Tuning an antibody against a HicB-like antitoxin

The surface covered by this antibody takes in a helix, the edge of a neighbouring strand and several loops, and offers a mixture of charged side chains, nonpolar patches and exposed backbone. It belongs to a HicB-like antitoxin domain-containing protein from Pseudomonadota. The structures and binding effects described here are all computed, and only experiments could confirm them.

Target sequence: MFYPIVIHQEGDSAYGVTVPDLPGCFSAGDSLNKALINAKKAIKLHIESLLEDGESIPEGCELSRYTDDPKYSDGLWHIVEV

Starting antibody Fv: VH: QVQLQQSDAELVKPGASVKISCKASGYTFTDDVMHWAKQKPEQGLEWIGYINPSNGKIKYNEKFKGKATLTADKSSSTAYMQLNSLTSEDSAVYFCKRGLFGHWGQGTTLTVSS VL: DIQMTQSPASLSVSVGETVTITCRASENIKERLAWYQQKQGKSPQLLVYAADIRADGVPSRFSGSGSGTQYSLKINSLQSEDFGSYYCQHLGRSNPTFGGGTRLEIK

Numbering runs sequentially along each chain. Antibody residues are labelled heavy or light, and all others belong to the target. Each mutant is made from, and compared with, the best design so far, called the parent.

The first mutant combines heavy D32N with light R32K. Heavy D32 grazes the target loop at P23 and G24, while light R32 forms a salt bridge with E52 on the helix. The pair is expected to hurt badly, and the parent stays. No reliable complex can be modelled, so the new contacts are unknown. Lysine keeps the positive charge but may not reproduce arginine's reach and hydrogen bonding, although the lost heavy-chain charge could also matter.

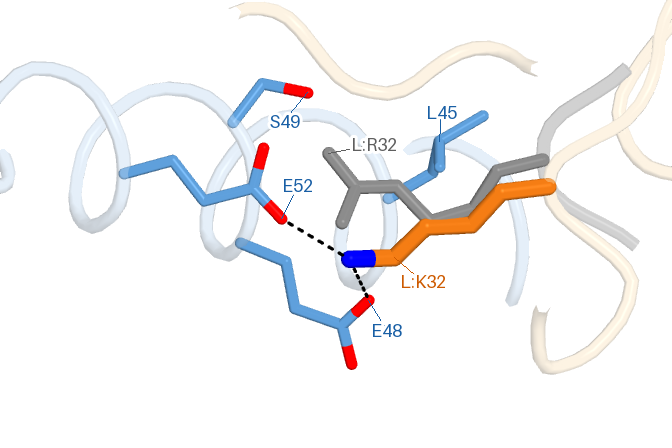
Light R32K is shown with target L45, E48, S49 and E52, with the old side chain gray, the new one orange and the target's residues blue. Throughout, dashed lines are the polar contacts of just the one model drawn; some don't hold up in repeat predictions, and the text doesn't count them.

Heavy Y50P, N52P and F101L come next, with light A55S. Heavy Y50 packs against and hydrogen bonds to D53, heavy N52 hydrogen bonds to E55, heavy F101 rests on C25, and light A55 just reaches A28. This mutant is predicted to bind much more weakly and is discarded. Its placement on the target is uncertain. Two prolines would remove polar side chains and constrain the backbone of CDR-H2, a plausible but unproven cause.

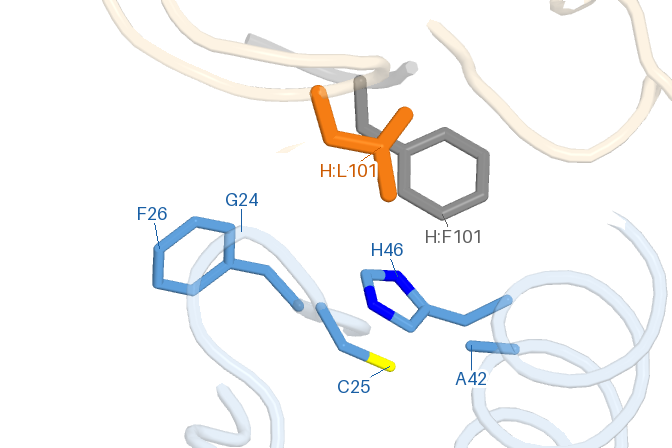
Heavy F101L is shown with target G24, C25, F26, A42 and H46.

Another mutant carries heavy V33P, F101M and G102F, plus light R54L. Heavy V33 and G102 make no lasting target contact, heavy F101 lies against C25, and light R54 pairs with D30. Far weaker binding is predicted, leaving the parent in place. Again no dependable structure emerges. Leucine cannot keep the salt bridge, and adding a proline while replacing a glycine may distort the heavy-chain loops.

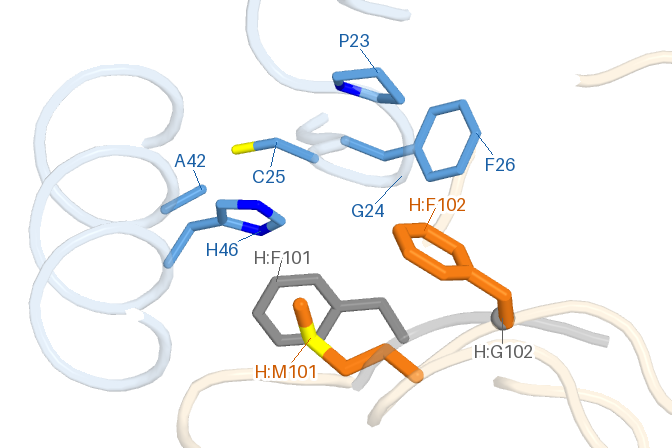
Heavy F101M and G102F are shown with target P23, G24, C25, F26, A42 and H46.

Light D56Q and G92R alter two positions with only faint contacts, light D56 with H8 and A28, and light G92 with E52. Together they are expected to help, and the mutant becomes the parent. Light Q56 brushes a wider area that includes A14, Y15 and G16, and light R92 lies near S49 and E52. Light R93 trades its contacts with E52 for packing on L50, and heavy N55 loses a hydrogen bond to E55. The new contacts are slight, but both mutations make the antibody less negative, which may suit this largely acidic surface.

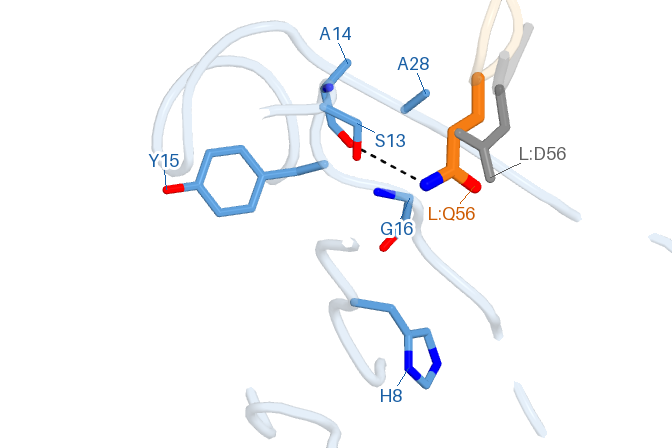
Light D56Q is shown with target H8, S13, A14, Y15, G16 and A28.

Heavy L100Q is then paired with light Y49F. Heavy L100 scarcely meets S49, whereas light Y49, a framework residue, packs on F26 and S27 and hydrogen bonds to the backbone from F26 to A28. The mutant is predicted to bind more tightly, so both mutations are carried forward. Heavy Q100 now hydrogen bonds to S49, and light F49 keeps the packing without the hydroxyl. Light R93 regains its backbone bond to E52 but leaves L50, and heavy F101 shifts from C25 to F26. Giving the target serine a polar partner may explain the gain, though the two mutations are not tested apart.

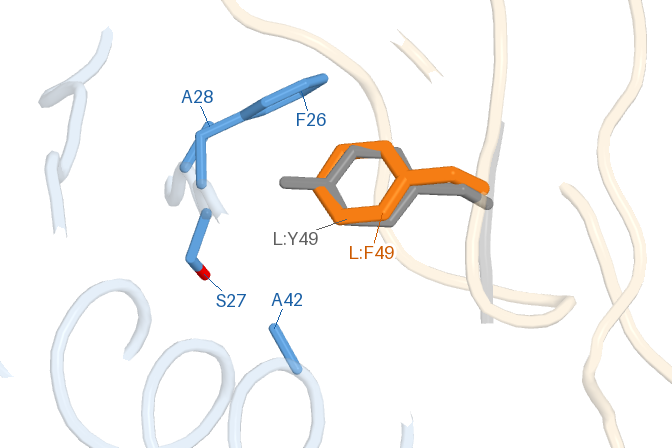
Light Y49F is shown with target F26, S27, A28 and A42.

Light D52E and R54G change two salt-bridging residues in CDR-L2, the partners of K41 and D30 respectively. The combination is expected to hurt and is not kept. Light E52 still pairs with K41 and also packs against it, but light G54 only skims A28. Since one salt bridge survives, losing the other, to D30, is the likelier cause.

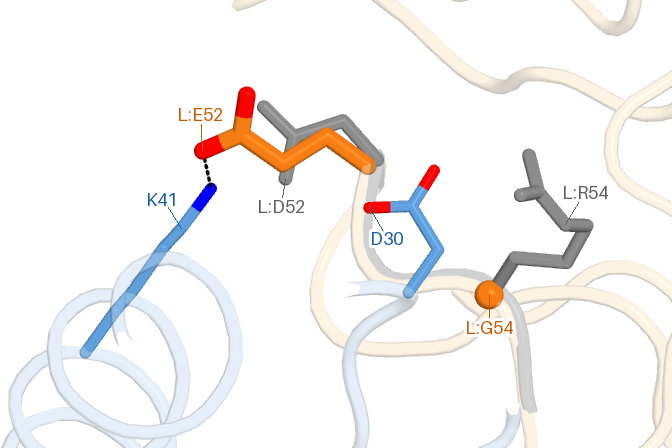
Light D52E and R54G are shown with target D30 and K41.

Light F49I and I53N replace the ring that lies on F26 and S27 and the isoleucine that packs on N38. Predicted binding is much weaker, and the parent is retained. The complex cannot be modelled with any certainty. Isoleucine branches close to the backbone and may fit poorly where a flat ring sat, while asparagine removes nonpolar surface beside the target helix.

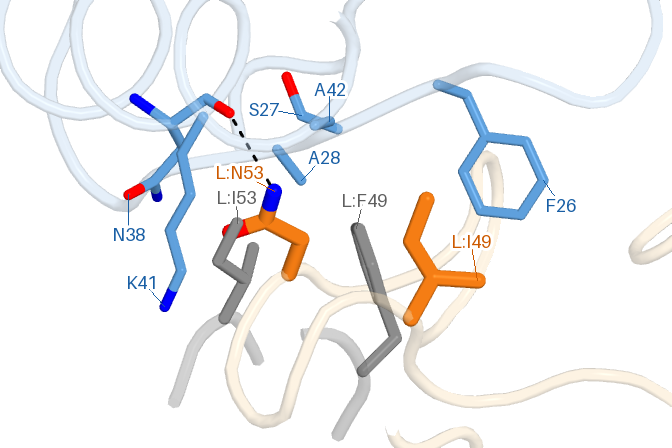
Light F49I and I53N are shown with target F26, S27, A28, N38, K41 and A42.

Isoleucine enters at two charged positions in heavy R98I and light E31I. Heavy R98 lightly touches P23 and G24, and light E31 both packs on K41 and forms a salt bridge with it. This mutant is predicted to bind more weakly and is set aside. Heavy I98 has no steady contact, light I31 packs on K41 and L45, and light R93 loses its backbone bond to E52. The added nonpolar contact apparently does not repay the polar interactions given up.

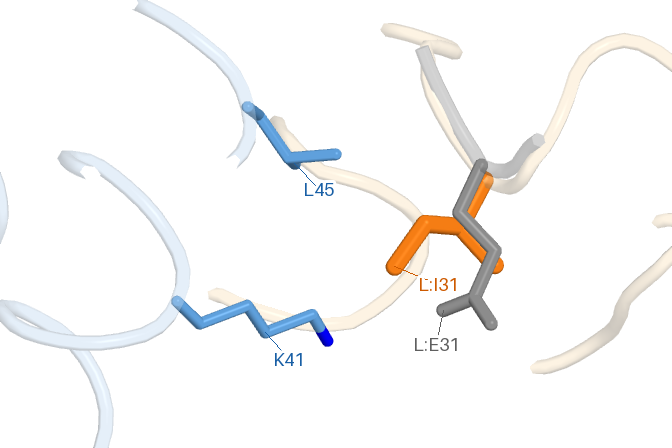
Light E31I is shown with target K41 and L45.

The next mutant joins heavy D32I and N52P to light A55S and R92L. In the parent, heavy D32 grazes P23 and G24, heavy N52 grazes E55, and light A55 grazes A28, while light R92 has settled into a salt bridge with E52. The set is expected to hurt, so the parent stands. Heavy I32 packs on P23 and G24, and light S55 changes little. However, light L92 cannot pair with E52, heavy P52 loses contact, and heavy K57 lets go of D53 and E55. Losses along this acidic stretch probably outweigh the better packing.

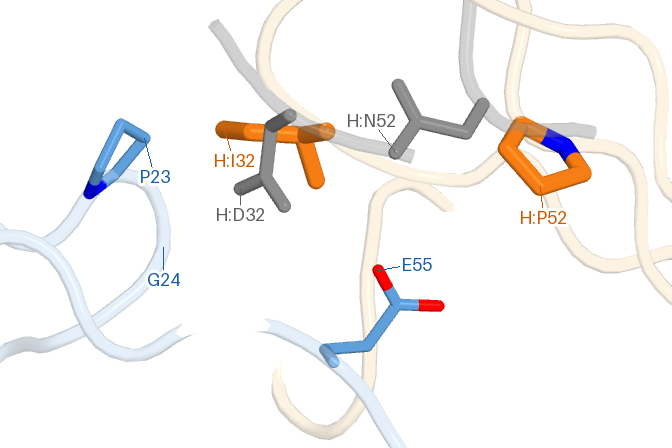
Heavy D32I and N52P are shown with target P23, G24 and E55.

Heavy D31V and light F49R change residues that pack on P23 and on F26 and S27, respectively. Weaker binding is predicted, and neither mutation is kept. Heavy V31 still rests on P23. Light R49 hydrogen bonds to the F26 backbone and packs on F26 and A42, but gives up S27. Heavy Y50 and K59 gain packing, while light R93 loses its backbone bond to E52. Placing a charge against a largely nonpolar patch may cost more than the new contacts return.

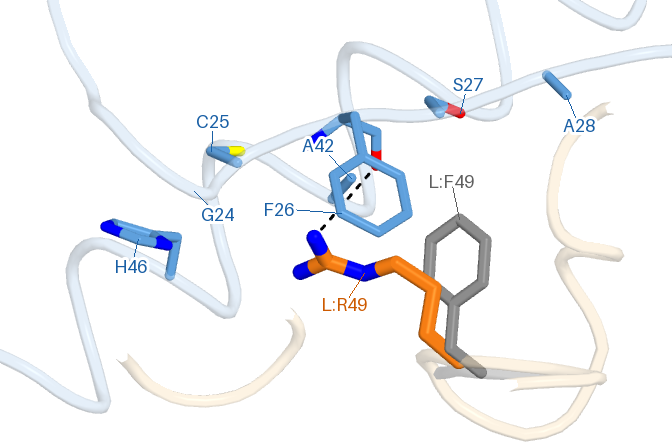
Light F49R is shown with target G24, C25, F26, S27, A28, A42 and H46.

Heavy F101L and light F49L exchange two rings for leucine. Both rings pack on F26, and light F49 also covers S27. Predicted binding is essentially unchanged, and the parent is kept. Heavy L101 still packs on F26, light L49 makes only loose contact with F26 and A42, and light A50 gains packing on K41. This suggests that nonpolar bulk of a suitable shape can stand in for the rings.

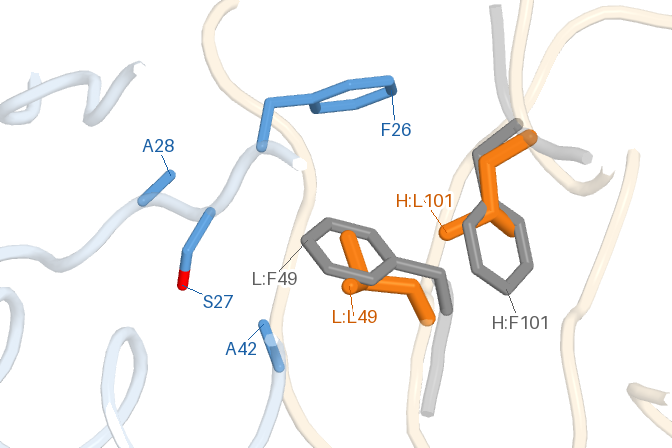
Light F49L and heavy F101L are shown with target F26, S27, A28 and A42.

Heavy G102S accompanies light Q56D, a return to the starting residue. Heavy G102 has no steady target contact, but light Q56 in this parent hydrogen bonds to the A14 backbone and packs on G16. The pair is expected to hurt and is dropped. Heavy S102 remains clear of the target, and light D56 barely reaches A28. Aspartate is shorter than glutamine and lacks its hydrogen-bond donor, which may account for the loss.

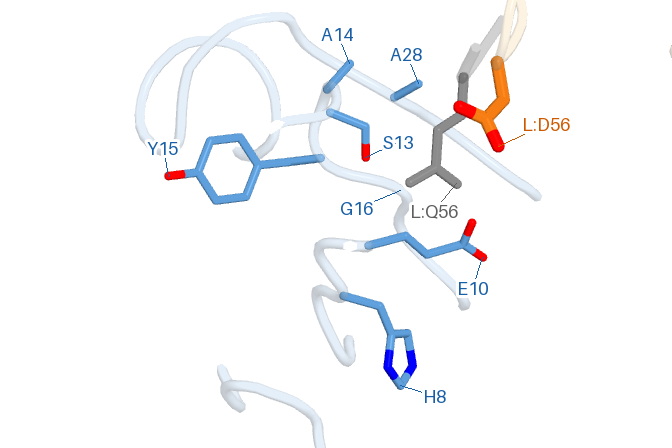
Light Q56D is shown with target H8, E10, S13, A14, Y15, G16 and A28.

Light Q56D is also tried with heavy N55K, so the residue touching A14 and G16 changes along with one that just meets E55. This mutant is predicted to bind more weakly, and the parent remains. Heavy K55 gains a salt bridge with E55, yet light D56 again lacks the backbone bond and only brushes A14, G16 and A28. Two setbacks sharing one mutation point to the value of light Q56, though neither isolates it.

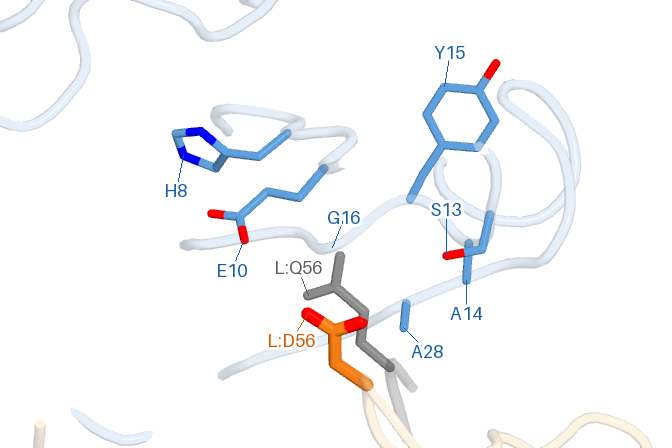
Light Q56D is shown with target H8, E10, S13, A14, Y15, G16 and A28.

Heavy Y50A and light F49G remove a tyrosine that now hydrogen bonds to E55 and the ring covering F26 and S27. These mutations are expected to hurt and are not carried forward. Heavy A50 loses contact and light G49 hardly touches F26. Light I53 gains packing on S27 and A28, and light K30 pairs with E52, but heavy K57, heavy Q100 and light R93 all lose hydrogen bonds. The antibody seems to resettle without making up for the missing side chains.

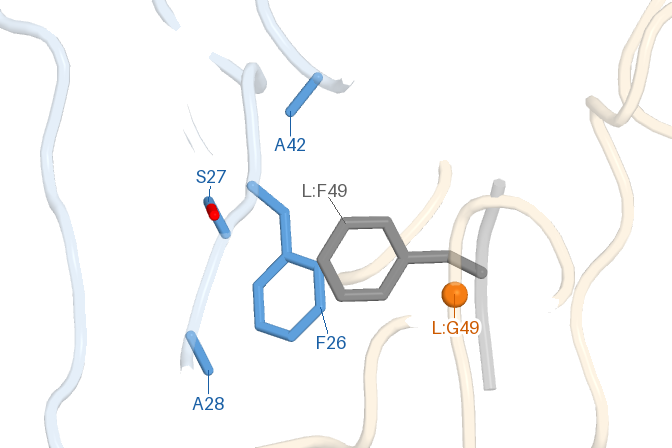
Light F49G is shown with target F26, S27, A28 and A42.

Heavy D32N, N55K and K59D are combined with light S94G. The three heavy residues make only glancing contacts, with P23 and G24, with E55 and with D53 respectively, and light S94 makes no steady one. The prediction is weaker binding, so the parent is unchanged. Heavy N32 and K55 barely meet the target, and heavy D59 and light G94 stay clear. Heavy D31 leaves P23 for a salt bridge with K71, while heavy K57 and Q100 lose their hydrogen bonds to D53 and S49. A negative charge introduced near D53 may contribute.

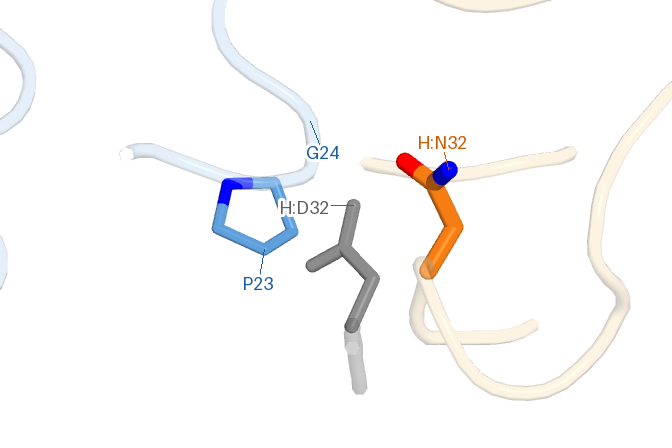
Heavy D32N is shown with target P23 and G24.

Heavy D32E, N55Y and F101Y are tried with light R93L. Heavy D32 skims P23 and G24, heavy N55 skims E55, heavy F101 packs on F26, and light R93 makes a backbone hydrogen bond with E52. The mutant is predicted to bind more tightly and replaces the parent. Heavy E32 packs on P23 and G24, heavy Y55 hydrogen bonds to E55, and heavy Y101 adds a bond to the F26 backbone while keeping its packing. Light L93 lies on L50 and D53, and heavy Y50 and K57 gain polar contacts with D53. Longer side chains appear to close small gaps, but no single mutation can be credited.

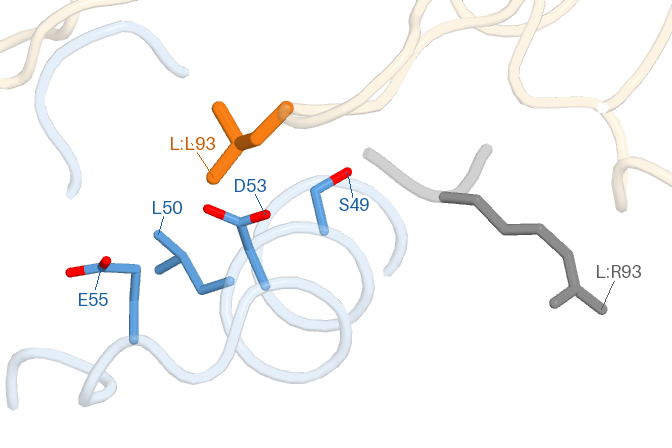
Light R93L is shown with target S49, L50, D53 and E55, with the old antibody laid onto the new pose.

This mutant is the best design overall, with a confidently modelled interface and much tighter predicted binding than the start. It carries heavy D32E, N55Y, L100Q and F101Y, and light Y49F, D56Q, G92R and R93L.

Final antibody Fv: VH: QVQLQQSDAELVKPGASVKISCKASGYTFTDEVMHWAKQKPEQGLEWIGYINPSYGKIKYNEKFKGKATLTADKSSSTAYMQLNSLTSEDSAVYFCKRGQYGHWGQGTTLTVSS VL: DIQMTQSPASLSVSVGETVTITCRASENIKERLAWYQQKQGKSPQLLVFAADIRAQGVPSRFSGSGSGTQYSLKINSLQSEDFGSYYCQHLRLSNPTFGGGTRLEIK

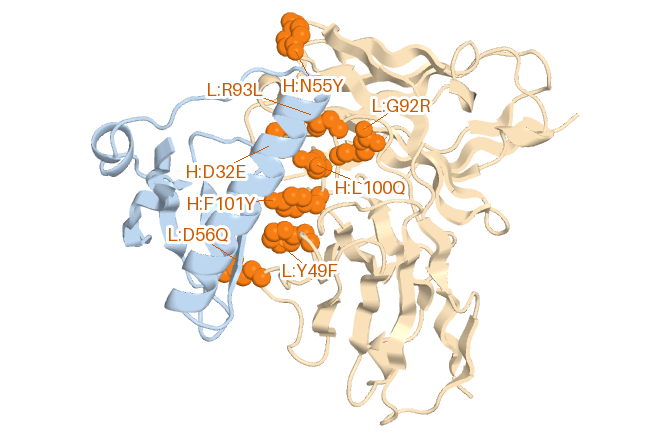
The whole final complex is shown with the target pale blue, the antibody pale orange and the side chains that differ from the start as orange spheres.

For this target, the predictions favor a nonpolar core surrounded by matched charges. The strand at F26 and S27 takes bulky side chains, best supplied here by light F49 and heavy Y101, although a pair of leucines is tolerated. The acidic stretch of E52, D53 and E55 suits positive charges at light R32, light R92 and heavy K57, with hydroxyls from heavy Y50 and Y55. Target K41 pairs with acids at light positions 31 and 52, and D30 with light R54. Glutamines at heavy 100 and light 56 supply neutral hydrogen bonds to S49 and the A14 backbone. Further packing comes from light I53 on N38, light L93 on L50, and heavy D31 and E32 on the P23 loop.

Because every mutant combines mutations, the cautions are also inferences. The predictions argue against prolines in CDR-H2, aspartate at light 56, glycine, arginine or isoleucine at light 49, and giving up the salt bridges to D30, K41 or E52.